Designing a minibinder for a TIR domain-containing protein

The target is a TIR domain-containing protein from Pentapetalae.

Target sequence: MAGEDDDGDAVSSTPGGFRLRWDVFLSFRGEDTRATITKSLYEALKSRGVRVFLDDDGLDRGDDIAPSLLEAIDDSAAAIVVLSRRYADSRWCLEELAKICESSRRCLILPVFYQVDPSDVRRQRGPFSEHFSAHELQYGNAVVSRWRSAMAKVGGKAGYVCNSSR

Starting binder sequence: QIKFLEFDNKKEGIKMIKLYINVVISRRYEPDSEEFKRALESLSDIKKLSPKGRKFLINQIKSYFEEYDDEDNSEYRSIIKKILEKV

The two are predicted to dock like this:
């Protein structure tokens, strides 16, 4: 779903008027999941009229996350985070995750662990070890510490584990 | 409390996620609206889940109200709890 039904800019200022632009922000690494679980999940939600912001891959966009992406995160009722083997290879996925973890008091954070172990996400181990080692060399400790905190937070949230072995 | 539900049946897992999201987003609607009624009607599908999936989803919904909700939604929460008791 790409449309908005109601663009009223002041509607959400009252407690009874939840007029968020998006129901779900869907964070994922397209390289790993676009054709698989992310596609299935997106189609299932859209078929029920759920307004889903699909960040198409969090691809390298030069130096900045697009302002529209940051607005979408702040204007979503829930964030579904599809954690996959190469999720943390992308600095853009990590920036997105950090914003999701930092900016929402009332935004549900729902992890879907796709062929990765929640403990590896929480501890930045397994497939994520080399990604974080490389990021520390390239971006420095302060930036990476923020990303590690986001990984730890989302890896500790109740969620769903999808394994091809079961 | 089970924190992580592992699933190898992608169809059931996606169905569970969809049902949970319907609960979360239904707060956007007035309790007497058609949108709220449709969200509540979808909860009857919880009965069609496996026993393990149903238990996990019910606990997930209860935890949502404890963590992400406040006293402003007591009527909504009461309605949802009554429905969950029947599944």
């Amino acid at each position: 779903m790409a449309g908005e039904d109601d663009d009223g800019d002041a509607v959400s200022s009252t407690p009874g008027g939840f007029r968020l632009r998006w129901d779900v922000f869907l964070s994922f690494r397209g390289e790993d999941t676009r054709a698989t679980i992310t596609k299935s999940l997106y189609e299932a939600l859209k078929s029920r009229g759920v307004r889903v912001f699909l960040d198409d891959d969090g691809l390298d966009r030069g130096d900045d996350i697009a302002p529209s992406l940051l607005e979408a995160i702040d204007d979503s009722a829930a964030a579904i985070v599809v954690l996959s083997r190469r999720y943390a290879d992308s600095r853009w996925c990590l920036e997105e995750l950090a914003k999701i973890c930092e900016s929402s008091r009332r935004c549900l954070i729902l992890p879907v662990f796709y062929q990765v172990d929640p403990s590896d996400v929480r501890r930045q181990r397994g497939p994520f070890s080399e990604h974080f080692s490389a990021h520390e060399l390239q971006y420095g400790n302060a930036v990476v510490s923020r990303w590690r905190s986001a990984m730890a937070k989302v890896g500790g949230k109740a969620g769903y584990v999808c394994n091809s072995s079961r | 409390q089970i924190k992580f539900l592992e699933f190898d049946n992608k169809k059931e897992g996606i169905k569970m996620i969809k049902l949970y999201i319907n609960v979360v987003i239904s707060r956007r609607y007035e309790p007497d609206s058609e949108e709220f009624k449709r969200a509540l009607e979808s909860l009857s599908d919880i009965k069609k889940l496996s026993p393990k999936g149903r238990k996990f989803l019910i606990n997930q919904i209860k935890s949502y109200f404890e963590e992400y909700d406040d006293e402003d939604n007591s009527e909504y929460r009461s309605i949802i709890k009554k429905i969950l008791e029947k599944v």

Every structure and binding outcome described here comes from computational prediction, not measurement.

1. Problem: Binder loop residue Asn9 has no steady contact, while Tyr68, in the third helix, touches target Cys107, Leu108 and Lys157. What does Asn9→Glu/Tyr68→His do? Solution: It is predicted to destabilize the complex, so the starting design remains the incumbent. Glu9 hydrogen-bonds to target Ser40 and His68 moves to target Ser104 and Arg105. The binder shifts and loses contacts with target Val161, which may outweigh these additions.

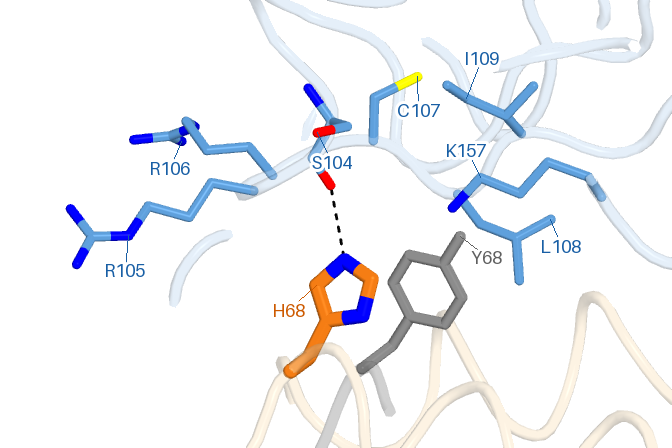
Tyr68→His near target Arg105, Cys107 and Leu108, with the old side chain gray, the new one orange and the target blue. Only one of the repeated predictions is pictured each time, with dashes for its possible hydrogen bonds; a bond that most other predictions lack is treated as absent in the text.

2. Problem: Lys3, on the binder's strand, contacts target Gly156, Ala158 and Gly159. How does Lys3→Arg/Tyr68→Lys compare? Solution: Predicted stability is about the same, and the incumbent stays. Arg3 keeps the hydrogen bonds to the target backbone. Lys68 only grazes target Arg106, so Tyr68's original contacts appear dispensable here.

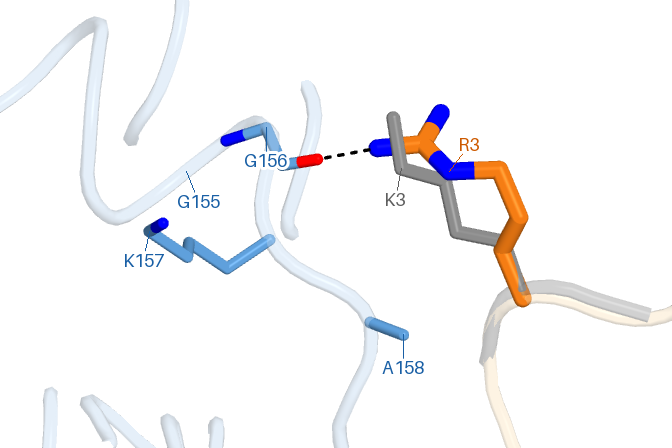
Lys3→Arg beside target Gly156 and Ala158.

3. Problem: Binder Phe7, just past the strand, lies against target Tyr160, Val161 and Cys162. First-helix Tyr20 covers target Leu108 and Leu110, and third-helix Phe56 meets target Tyr160. What follows from Phe7→Glu/Tyr20→Ile/Phe56→Tyr? Solution: A large predicted loss. Glu7 makes no steady contact and Ile20 hardly reaches the leucines, although Tyr56 hydrogen-bonds to the backbone of target Gly159. Reduced nonpolar packing is the likely cost.

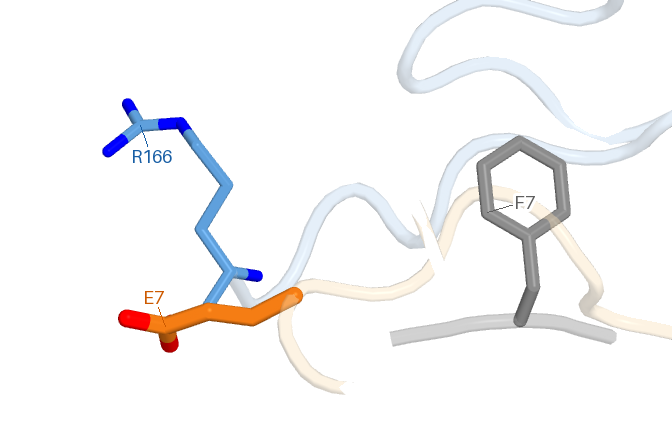
Phe7→Glu near target Arg166, with the old binder laid onto the new pose.

4. Problem: Binder Leu5 pairs with the target strand at Gly159 and Val161 and touches Tyr160. First-helix Ile17 rests on target Leu41, Leu110 and Tyr160. How does Leu5→Arg/Ile17→Glu/Tyr20→Leu fare? Solution: The design is predicted to destabilize the complex severely, and no reliable binding arrangement emerges. Placing charges against a nonpolar surface is a plausible cause, though no substitution is isolated.

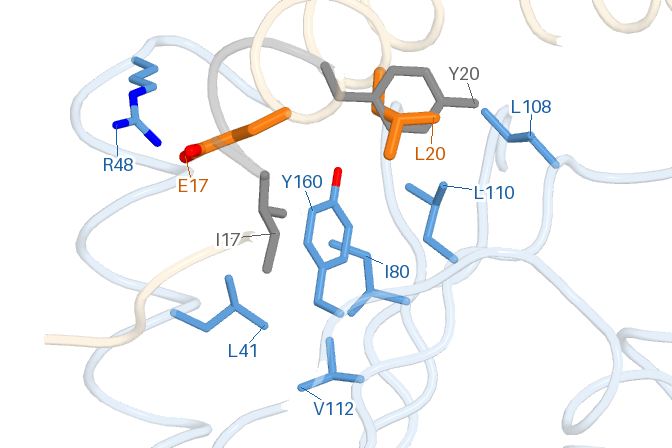
Tyr20→Leu and Ile17→Glu with target Leu41, Leu108, Leu110 and Tyr160.

5. Problem: Binder Met16 and Gln60, from the first and third helices, both touch target Tyr160, Gln60 with a hydrogen bond. Second-helix Ser42 skims target Arg48. What about Met16→Leu/Ser42→Ala/Gln60→Phe? Solution: The predicted loss is large. Ala42 still skims Arg48, but neither Leu16 nor Phe60 holds the target steadily. Giving up both contacts with Tyr160 together may be responsible.

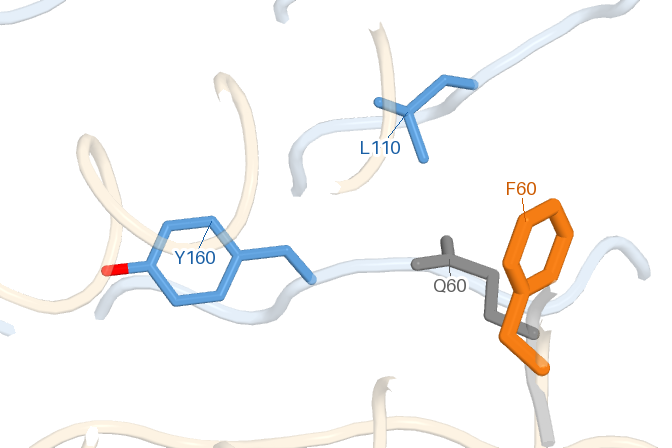
Gln60→Phe near target Leu110 and Tyr160.

6. Problem: Binder Leu5 and Phe7 both touch target Tyr160 and hydrogen-bond to its strand. What happens with Leu5→Phe/Phe7→Ile? Solution: The pair is predicted to stabilize the complex and becomes the incumbent. The backbone bonds persist, Phe5 lies on Tyr160, and Ile7 touches target Tyr160 and Cys162. The partners change little, so the benefit may lie in a closer nonpolar fit.

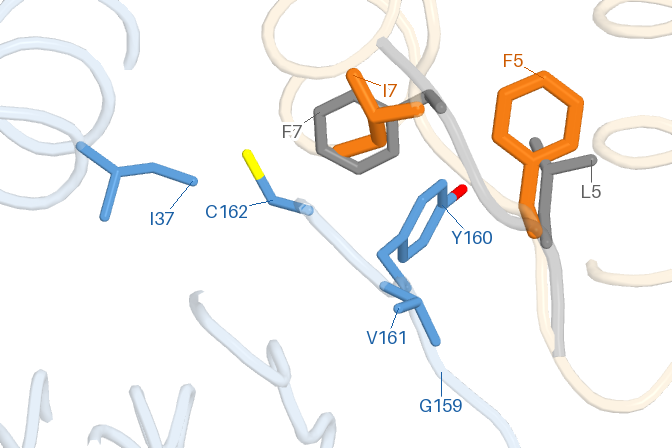
Phe7→Ile and Leu5→Phe along target Gly159 to Cys162.

7. Problem: Binder strand residue Phe4 sits against target Phe113, Pro118, Gly159 and Val161. First-helix Asn22 brushes target Val50, and second-helix Asp45 has no steady partner. What comes of Phe4→Tyr/Asn22→Leu/Asp45→Glu? Solution: A predicted gain makes this the new incumbent. Tyr4 keeps most of the ring's packing and adds hydrogen bonds to target Arg122 and the Gly155 backbone. Leu22 leans on target Arg48, with which the longer Glu45 forms a salt bridge. Any of the three could contribute.

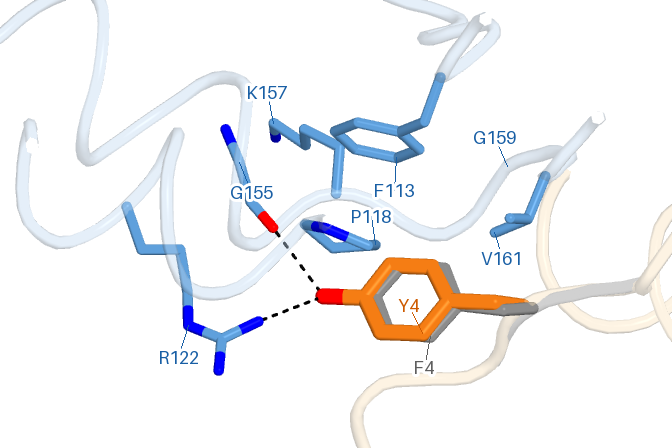
Phe4→Tyr among target Phe113, Pro118, Arg122 and Gly155.

8. Problem: First-helix Lys18 of the binder touches target Ala44, Leu45 and the like-charged Arg48, while binder Phe56 touches target Tyr160. What is the effect of Lys18→Thr/Phe56→Tyr? Solution: No clear change is predicted, and neither is kept. Thr18 removes the repulsion but loses Ala44, perhaps an even trade. Tyr56 retains Tyr160 and bonds to the target Gly159 backbone, suggesting that it was not the main problem in design 3.

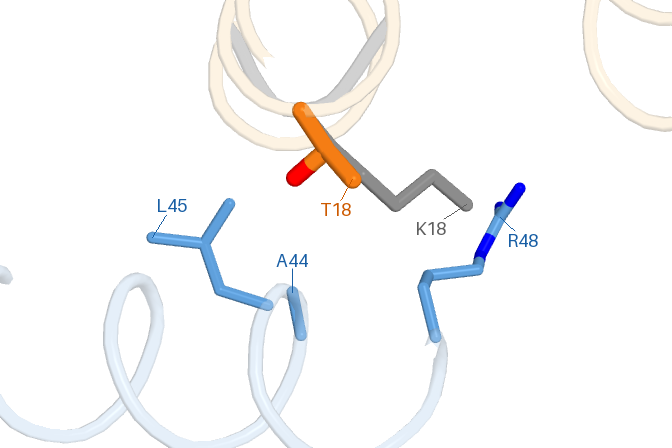
Lys18→Thr beside target Ala44, Leu45 and Arg48.

9. Problem: Binder Tyr68 now touches target Arg106 and bonds to the Cys107 backbone. Where does Lys18→Thr/Phe56→Leu/Tyr68→Glu lead? Solution: To a predicted loss. Thr18 behaves as before, and Glu68 forms a salt bridge with Arg106, but Leu56 lets go of target Tyr160. Since design 8 tolerated Thr18, the cost probably comes from position 56, position 68 or both.

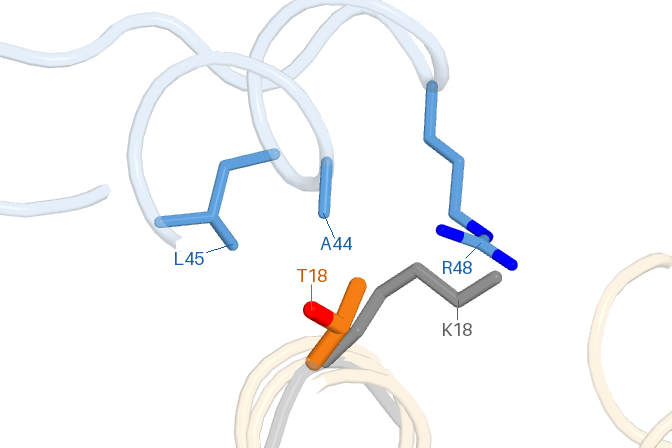
Lys18→Thr with target Ala44, Leu45 and Arg48.

10. Problem: Binder Ile7 lines target Tyr160 to Cys162, and binder Gln60 bonds to Tyr160. How does Ile7→Val/Gln60→Lys compare? Solution: It is predicted to destabilize the complex. Val7 keeps the same partners, while Lys60 leaves Tyr160 for the backbone of target Ala158. Either that move or valine's smaller surface could explain the result.

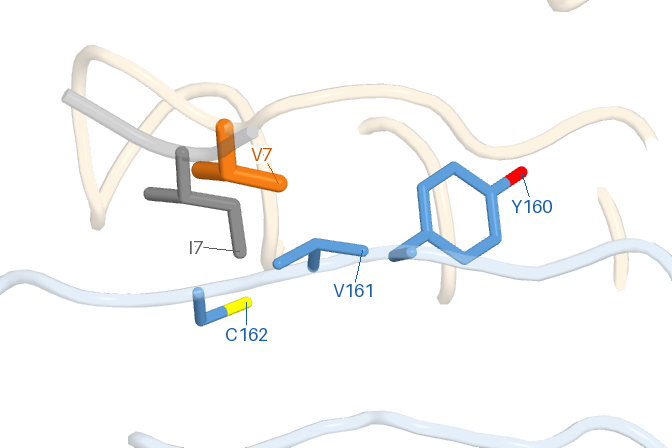
Ile7→Val against target Tyr160, Val161 and Cys162.

11. Problem: Binder Ile17 contacts target Leu41 and Tyr160. Arg28, late in the same helix, bonds to the backbone of target Trp22 and Asp75 and touches Ala77. What does Ile17→Met/Arg28→Tyr do? Solution: Predicted stability holds level, leaving the incumbent in place. Flexible, nonpolar Met17 keeps both partners and reaches target Leu110. Tyr28 retains only Ala77, so the arginine's bonds may be expendable or compensated.

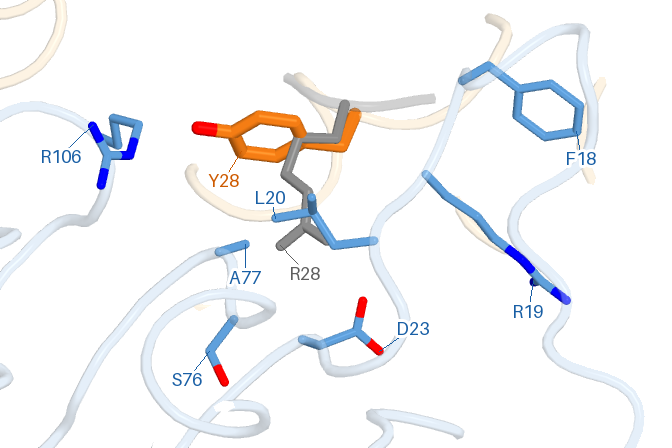
Arg28→Tyr near target Asp23, Ser76 and Ala77.

12. Problem: Binder Met16 rests on target Tyr160, while binder Lys18 and Ser42 meet target Arg48, the serine through a hydrogen bond. What results from Met16→Glu/Lys18→Thr/Ser42→Asp? Solution: Neither a gain nor a loss is predicted, and the incumbent stands. Asp42 forms a salt bridge with Arg48, which Thr18 still touches. Glu16 packs and hydrogen-bonds with Tyr160, possibly standing in for binder Gln60, which loses that contact.

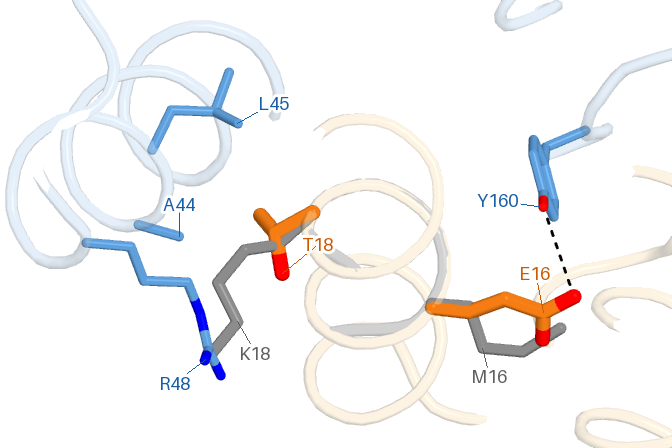
Lys18→Thr and Met16→Glu with target Leu45, Arg48 and Tyr160.

13. Problem: Binder Met16 and Ile17 share target Tyr160, and Ile17 also touches target Leu41. How does Met16→Glu/Ile17→Tyr fare? Solution: It is predicted to destabilize the complex greatly. Tyr17 reaches target Leu110, Pro111 and Val112 but leaves Leu41. The binder shifts, Glu16 has no steady contact, and binder Tyr20 leaves target Leu108. Because design 12 tolerated Glu16, the bulky tyrosine is the likelier cause.

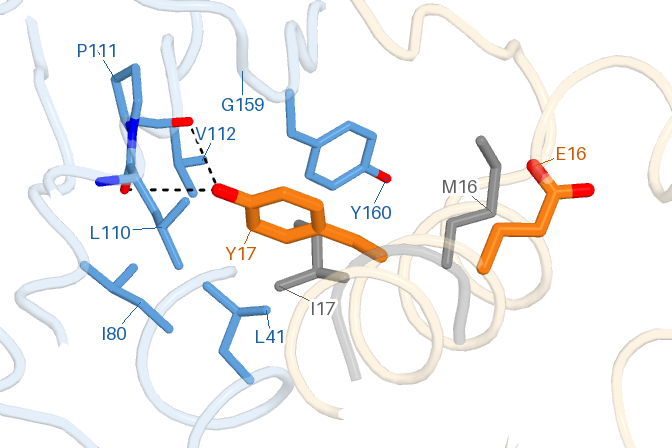
Ile17→Tyr and Met16→Glu near target Leu41, Leu110, Val112 and Tyr160.

14. Problem: Binder strand residue Glu6 only grazes target Val161, whereas binder Arg28 bonds to the backbone of target Trp22 and Asp75. What follows from Glu6→Pro/Arg28→Asn? Solution: The prediction is essentially unchanged, and the pair is not kept. Pro6 also grazes Val161, and Asn28 makes only faint contact with target Leu20 and Ala77. As in design 11, Arg28 appears replaceable.

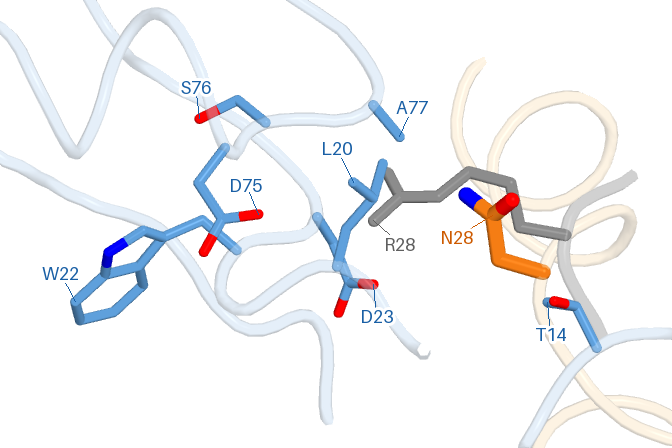
Arg28→Asn near target Leu20, Trp22, Asp75 and Ala77.

15. Problem: Binder Ile2, before the strand, has no steady contact, and Lys10, early in the first helix, brushes target Arg166. What about Ile2→Ser/Lys10→Arg? Solution: The design draws level with the incumbent in predicted stability and does not replace it. Ser2 stays free, while Arg10 touches target Cys162 and bonds to the backbone of Ser164 and Arg166. The contacts do not explain why this brings no benefit.

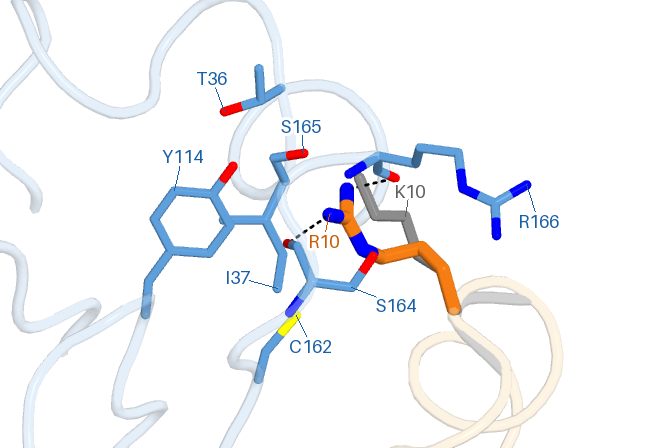
Lys10→Arg beside target Cys162, Ser164 and Arg166.

16. Problem: Binder Lys18 sits by target Arg48, second-helix Arg38 bonds to that residue's backbone, and loop residue Asp72 has no steady partner. What does Lys18→Thr/Arg38→Lys/Asp72→Glu do? Solution: It leaves predicted stability about the same and is not adopted. Thr18 again touches target Leu45 and Arg48, while Lys38 and Glu72 make no lasting contact. Arg38's bond seems to matter little.

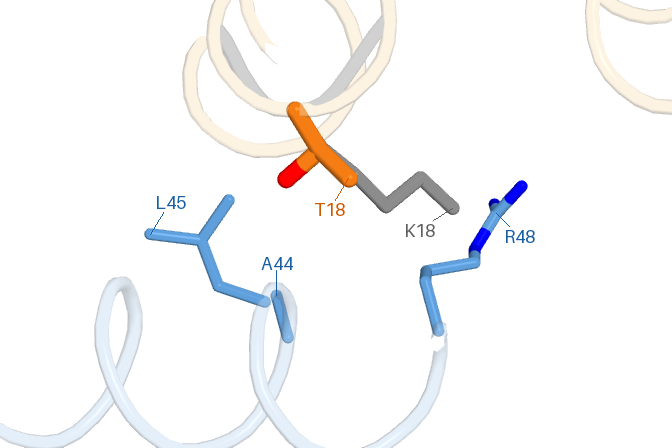
Lys18→Thr next to target Ala44, Leu45 and Arg48.

The best overall is design 7, which carries Phe4→Tyr/Leu5→Phe/Phe7→Ile/Asn22→Leu/Asp45→Glu. It has a confidently modelled interface and is predicted to form a more stable complex than the starting design.

Final binder sequence: QIKYFEIDNKKEGIKMIKLYILVVISRRYEPDSEEFKRALESLSEIKKLSPKGRKFLINQIKSYFEEYDDEDNSEYRSIIKKILEKV

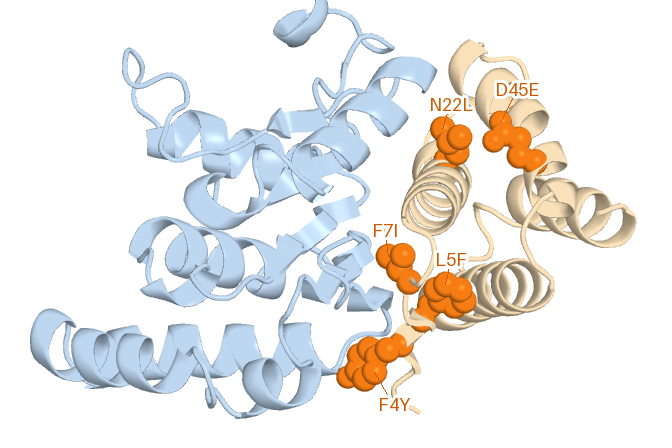
The final complex, with the target pale blue, the binder pale orange and side chains that differ from the start as orange spheres.

The predictions favor a binder strand paired with target Gly159 to Val161, with nonpolar side chains at binder positions 5 and 7, preferably Phe and Ile together. At position 4, tyrosine offers a ring for target Phe113 and Pro118 and a hydroxyl for hydrogen bonding. Target Tyr160 is best kept surrounded, with an aromatic residue at binder position 56 and a hydrogen-bonding partner such as Gln60.

Along the binder's first helix, the predictions favor Ile or Met at 17 against target Leu41 and retaining Tyr20 over target Leu108 and Leu110. Binder Leu22 and Glu45 suit target Arg48, though further changes around it bring no predicted gain. Binder positions 18 and 28 appear tolerant.

The predictions argue against charges at binder positions 5, 7 and 17, a bulky ring at 17, and smaller side chains at 20 or 56. These preferences are inferences, since every design combines substitutions.